Researcher: The target is the bacterial capsule biosynthesis protein CapG.

Target sequence: MGSQCSILGAVSFGSEPYLIELGDHVRIASGTHFVTHDGGAHVLRGMGLLTNAEVFGKIKIGNNVFIGISTIIMPGVNIGDNVVIGAGSIVTKDIPSNCVAAGVPARVIKTIDAYYEGLKHKADFTKDMIMDKKRAYLLQKYAREAANQ

Starting binder: SSFSGKFDYRKHPEGRRLAREIRELAREVEEALRYLDDEEEREGYRSFIRYVYSYLEMGKVSLLSLRFFKSELKKQLREVRELIRAQQ

The predicted pose of the binder on its target:
Amino acid sequence: MGSQCSILGAVSFGSEPYLIELGDHVRIASGTHFVTHDGGAHVLRGMGLLTNAEVFGKIKIGNNVFIGISTIIMPGVNIGDNVVIGAGSIVTKDIPSNCVAAGVPARVIKTIDAYYEGLKHKADFTKDMIMDKKRAYLLQKYAREAANQ
Amino acid sequence: SSFSGKFDYRKHPEGRRLAREIRELAREVEEALRYLDDEEEREGYRSFIRYVYSYLEMGKVSLLSLRFFKSELKKQLREVRELIRAQQ
Repeated sequence: MGSQCSILGAVSFGSEPYLIELGDHVRIASGTHFVTHDGGAHVLRGMGLLTNAEVFGKIKIGNNVFIGISTIIMPGVNIGDNVVIGAGSIVTKDIPSNCVAAGVPARVIKTIDAYYEGLKHKADFTKDMIMDKKRAYLLQKYAREAANQ
Repeated sequence: SSFSGKFDYRKHPEGRRLAREIRELAREVEEALRYLDDEEEREGYRSFIRYVYSYLEMGKVSLLSLRFFKSELKKQLREVRELIRAQQ
């Protein structure tokens, strides 16, 4: 478990939480599920195949990763460094470093550089503002935008 | 990686103290969860507690990770209490 991680609300770490490794500066939004075993083995056991057997997979999340609300991470998935996973994604395969991925199943949508370029002129530098000041700033900003339309 | 970590919190007084505080916070969260109606939310919070316990049982956990666990459990306790209040 790395430093500067944040878990926002209820996140499921599965039945085998020790199979999940998180790097540094990982933020996981609520409703996310880490799935560490393949429950489909239930069907094979019911057919008399793989009797008394289970199927597991480790999950590794790299450094500087954001996992959006209600994401599912399947067993065996490795997510690289500097990654954004869009809300509602189902990640069934490895995600390379330095990208934004999203969807069902998740696919790489763009590079982190392209993501930055798309957002750099929209940003508000409010992270260190206390709540009252940030509230006032945002209310004024959006009131000004409405008046200019 | 987990194999590159040589630090064992159990051999350090601060590590042992943090682990005790973490276990106390985890118990407080578990107790609060009894009053949360939504089963899926309860299980989510409970599963993080199991994640924390798995690292404490392993012993090879840095002080930085222990401080993170403590901070997150404090935050989760507040969140759970707010959710319970919203049910009333």

All structures and outcomes here are computed predictions, not measurements.

If the binder adopts E41I, F68N and E72R together, are they worth keeping?

Modeller: No, predicted binding declines, and no reliable pose emerges. In the starting binder, helix 3 uses F68 to pack on target C5 and I7, and E72 to hydrogen-bond to the I7 backbone. E41, in helix 2, only grazes target A10. Losing the aromatic ring could be costly, but no change can be blamed alone.

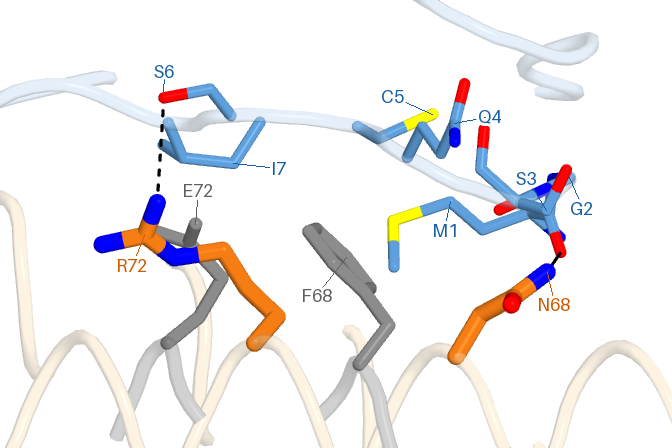
F68N and E72R near target C5, S6 and I7, with old side chains gray, new ones orange and target residues blue. Here and below, any dashes link polar atoms that lie close in one sampled model; the description keeps to bonds found in a majority of the models.

Researcher: Is binding lower or higher after S4F, R50E and K75Q?

Modeller: Lower, in the prediction, with no dependable placement. Binder S4, in a loop, and R50, in helix 2, have little or no target contact. K75, in helix 3, hydrogen-bonds to target S6 and the I7 backbone, so shortening it is one possible cause. The starting design stays the current lead.

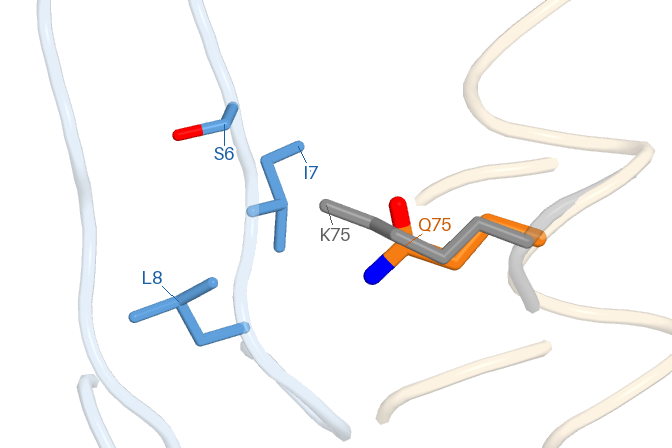
K75Q beside target S6, I7 and L8.

Researcher: Would you expect S65W to loosen the binder's hold?

Modeller: No, the modelled hold tightens. The small serine in helix 3 has no steady contact, whereas tryptophan reaches target S3, C5 and L22, probably burying surface left uncovered before. Binder S1 and S2 also gain hydrogen bonds to target E21 and L22, respectively. S65W joins the current lead.

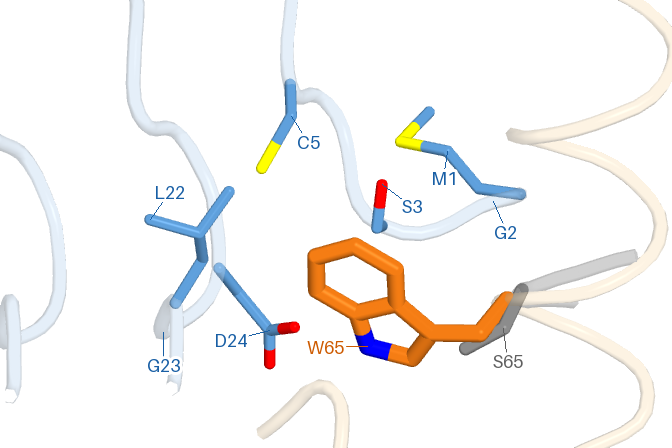
S65W with target S3, C5 and L22.

Researcher: Would ordering E41R give me a better binder than I have now?

Modeller: No, an equivalent one is predicted. Arginine packs on target A10, which glutamate only brushes, while binder S2 loses its backbone-to-backbone bond with target L22. Alanine offers no charged partner, which may be why reversing the charge matters little. E41 stays.

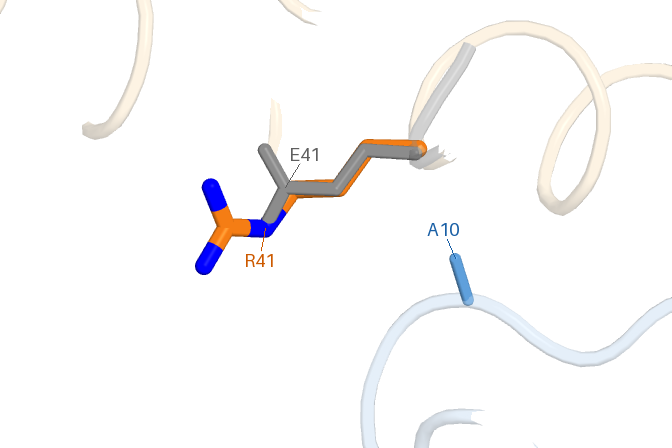
E41R next to target A10.

Researcher: Does E72Q make this a better binder?

Modeller: Yes, it is predicted to. In the current lead, E72 only packs on target I7; glutamine also hydrogen-bonds to its backbone. A neutral amide can both donate and accept, and is easier to bury than a carboxylate, which may help here. Elsewhere, binder R50 gains a bond to the target G14 backbone, and binder S2 loses one to target L22. E72Q is carried forward.

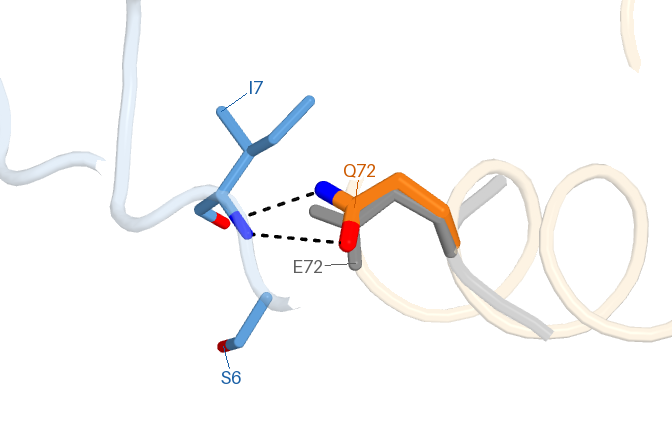
E72Q beside target S6 and I7.

Researcher: Would Y51F be worth adopting?

Modeller: No, computed binding declines sharply. Y51, in helix 2, packs on target F13, P17, I20 and L22 and hydrogen-bonds to the I20 backbone. Phenylalanine keeps only F13 and P17, and binder S54 loses touch with target Y18. The hydroxyl may help seat the ring across this hydrophobic patch.

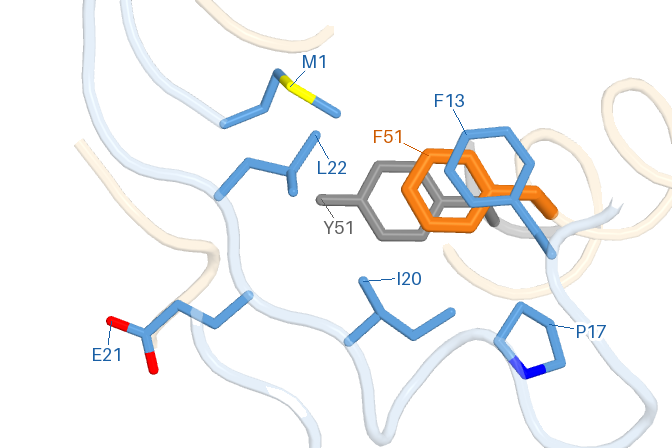
Y51F among target F13, P17, I20 and L22.

Researcher: Does F48R leave binding lower or higher?

Modeller: Far lower, by prediction, and the binder has no convincing pose. F48, in helix 2, rests against target I7 and F13. A charged side chain is probably poorly accommodated between those nonpolar residues.

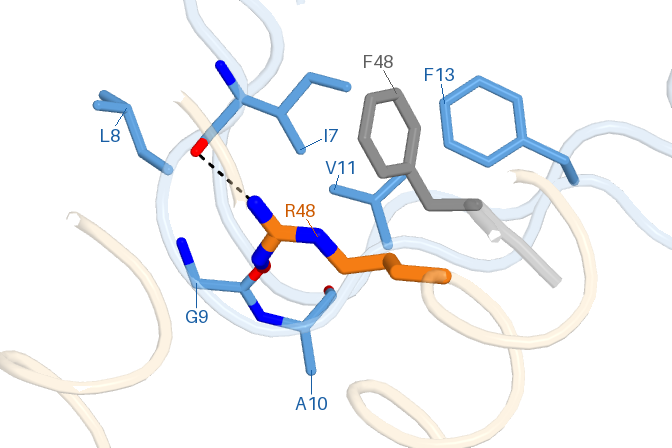
F48R near target I7 and F13.

Researcher: Would Y45M loosen the hold?

Modeller: Yes, the predicted hold loosens greatly, and the pose becomes uncertain. Y45, in helix 2, lies on target G9 and A10. Such small residues leave the backbone exposed, and a flat ring plausibly covers it better than a flexible methionine.

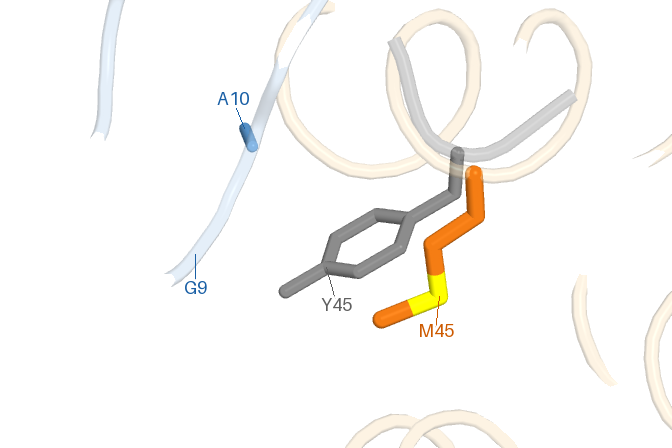
Y45M beside target G9 and A10.

Researcher: Would I get a better binder by ordering F48I with Q72F?

Modeller: No, a much worse one is expected, without a trustworthy pose. Both positions contact target I7. Isoleucine is hydrophobic but lacks the reach of F48's ring, and phenylalanine cannot make Q72's side-chain hydrogen bond. Either could be responsible.

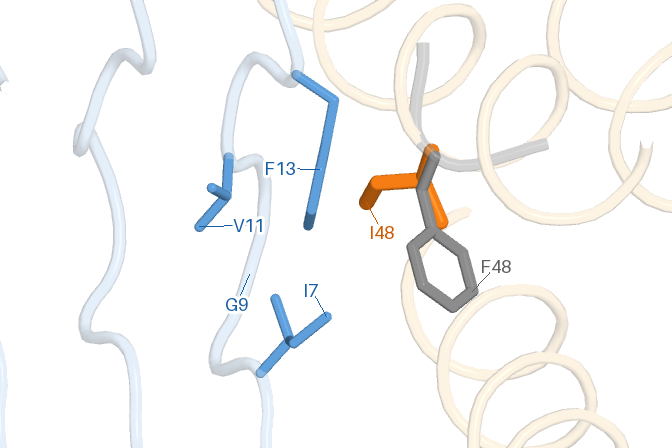
F48I near target I7 and F13, with the variant laid onto the earlier design's pose.

Researcher: Do S1I, Y51V and Q72F together improve the binder?

Modeller: No, it is predicted to be far worse, and its placement is unresolved. The original residues hydrogen-bond to the target: S1 to E21 and D24, Y51 to I20, and Q72 to I7. All the replacements have nonpolar side chains, and valine is much smaller than tyrosine. Their effects cannot be separated.

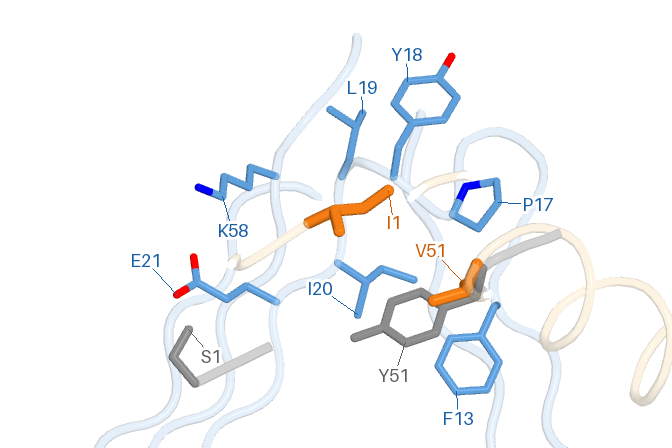
Y51V and S1I near target F13, P17, I20 and E21, with the variant laid onto the earlier design's pose.

Researcher: If Y51L goes in, is it worth keeping?

Modeller: No, modelled binding falls steeply. Like phenylalanine, leucine touches target F13 and P17 but gives up I20, L22 and the backbone hydrogen bond. Hydrophobicity alone seems insufficient; tyrosine's length and polar tip probably both count.

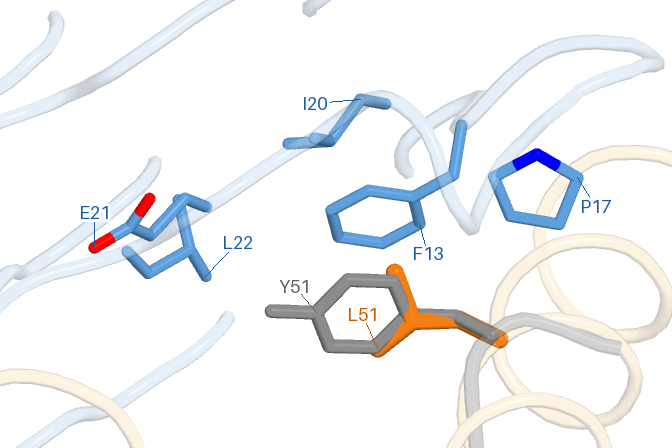
Y51L among target F13, P17, I20 and L22.

Researcher: Is binding lower or higher after E40A?

Modeller: Neither; the prediction is essentially the same. E40, in helix 2, hydrogen-bonds to target H33, and alanine has no lasting contact. That bond apparently adds little, perhaps because water can replace it. The current lead keeps E40.

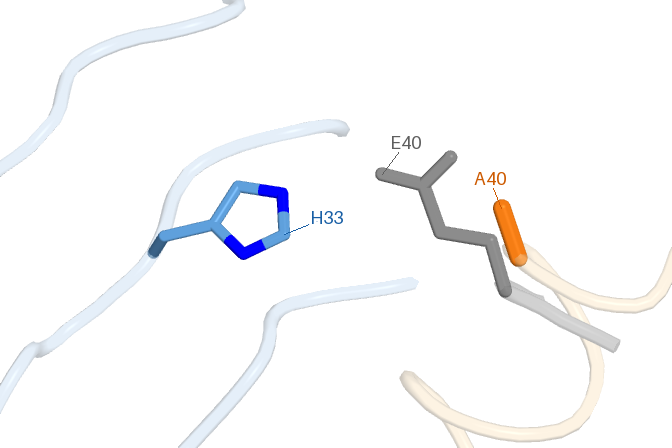
E40A beside target H33.

Researcher: Would you expect R50L to weaken the hold?

Modeller: No, the computed hold is about unchanged. Arginine's bond to the target G14 backbone goes, and leucine just skims target P17. Binder Y51 also loses its bond to target I20, so that bond alone may not explain why tyrosine matters. R50L is not carried forward.

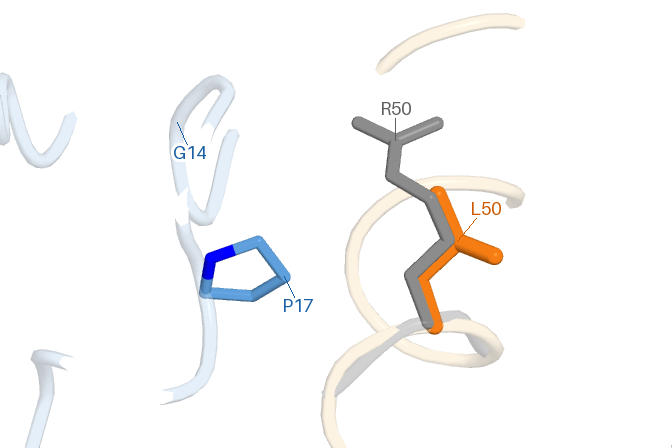
R50L near target G14 and P17.

Researcher: Would ordering Y55F with L64I give me a better binder?

Modeller: Yes, a better one is predicted. In helix 2, F55 gives up tyrosine's bond to the target I20 backbone and hardly meets that residue. In helix 3, I64 extends leucine's packing on target G2 to target S3. Binder F3 now packs on target I20, and binder S2 regains a bond to target L22. The added contacts may outweigh the lost bond, though neither change can be credited alone. Both enter the current lead.

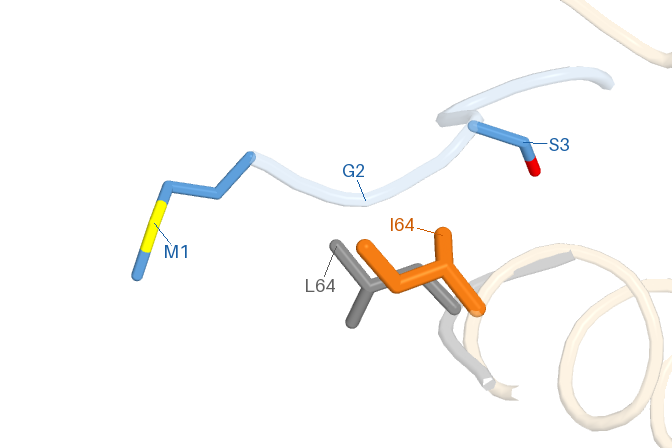
L64I beside target M1, G2 and S3.

Researcher: Do S2N, V61I and I64R make it a better binder?

Modeller: Yes, according to the prediction. In the binder's N-terminal loop, N2 keeps serine's bonds to the target L22 backbone and adds packing there. R64 trades packing on target G2 and S3 for a salt bridge with target D24, while binder F68 loses contact with target S3. Loop position 61 has no steady contact either way. The charge pair and added packing are plausible contributors, but neither is isolated. All three changes are kept.

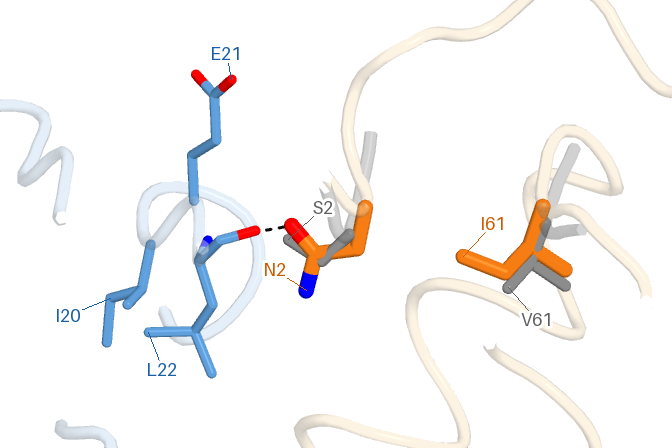
S2N and V61I with target I20, E21 and L22.

Researcher: Would S1H be worth adopting?

Modeller: No, predicted binding declines. Histidine packs on target E21, L22, G23, K60 and G62, but serine's hydrogen bond to E21 disappears, as does binder N2's packing on target L22. The larger ring may unsettle the loop despite touching more of the target.

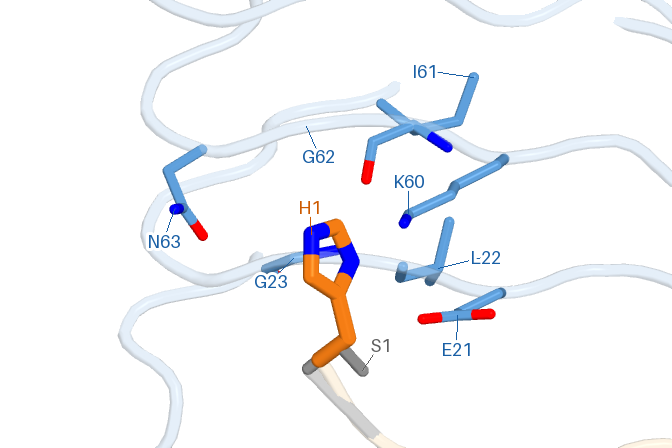
S1H near target E21, L22, G23, K60 and G62.

Researcher: Is binding lower or higher with Q72L?

Modeller: Much lower, as modelled. Leucine still packs on target I7 but cannot hydrogen-bond to its backbone. Binder F68 shifts from target I7 toward S3, and binder S47 loses its bond to target V11 and its packing on F13. New contacts between binder R64 and target G2 do not compensate. Glutamine may help position the wider interface.

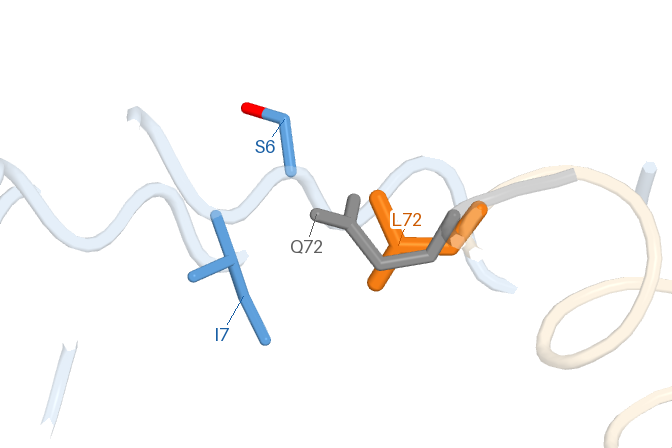
Q72L beside target S6 and I7.

Researcher: Would F68L loosen the hold?

Modeller: Yes, it is expected to loosen. Leucine touches target Q4 instead of C5 and I7. Binder W65 loses target S3, and binder S47 again loses its V11 bond and F13 packing. The larger ring probably fills this site in a way that supports the surrounding contacts.

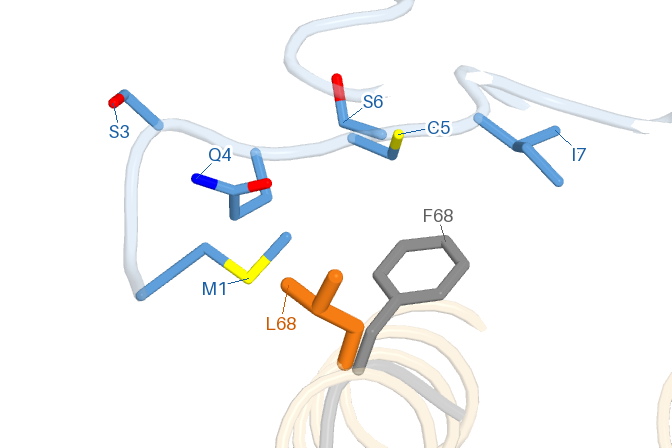
F68L near target Q4, C5 and I7.

Researcher: Would ordering Y45W with Q72R give me a better binder?

Modeller: No, a worse one is predicted. Tryptophan still covers target G9 and A10, and arginine keeps the I7 contacts while adding a bond to the target G9 backbone. However, binder S47 suffers the same losses, and binder K75 loses its bond to target S6. Extra bulk at either position may displace these neighbours. The current lead stands.

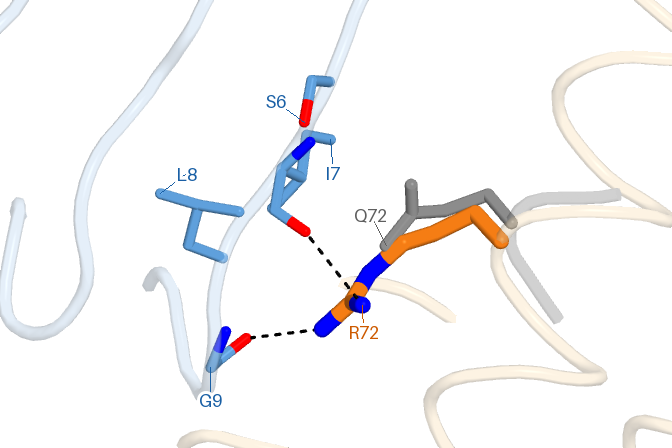
Q72R alongside target S6, I7, L8 and G9.

Researcher: Which design is best overall?

Modeller: The one carrying S2N, Y55F, V61I, L64R, S65W and E72Q. Its predicted binding is far better than the starting design's, and its interface is modelled with confidence.

Final binder: SNFSGKFDYRKHPEGRRLAREIRELAREVEEALRYLDDEEEREGYRSFIRYVYSFLEMGKISLRWLRFFKSQLKKQLREVRELIRAQQ

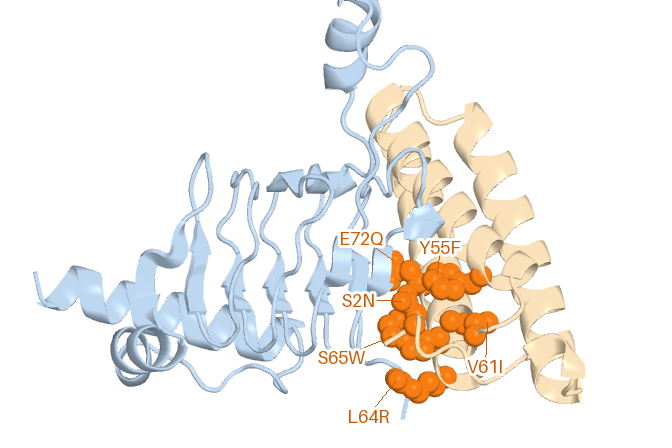
The final complex, with the target pale blue, the binder pale orange and side chains that differ from the start as orange spheres.

Researcher: What does this target want from a binder?

Modeller: The predictions favor an aromatic core: Y45 over target G9 and A10, F48 against I7 and F13, Y51 across F13, P17, I20 and L22, F68 on C5 and I7, and W65 on S3, C5 and L22.

Around that core, they favor polar side chains that meet the target's backbone, especially the neutral amide of Q72 at target I7. The best design also bonds binder S47 to target V11 and F13, and binder K75 to target S6 and I7. It has a small serine at position 1 against target E21, N2 along target L22, and R64 paired with target D24, though the last two are supported only as part of a group. Binder positions 40, 41 and 50 tolerate the single changes tried.

The predictions argue against aliphatic or charged replacements for the core rings, removing Y51's hydroxyl, a nonpolar residue at 72, and added bulk at position 1. Extra contacts are no guarantee of improvement when existing ones are lost.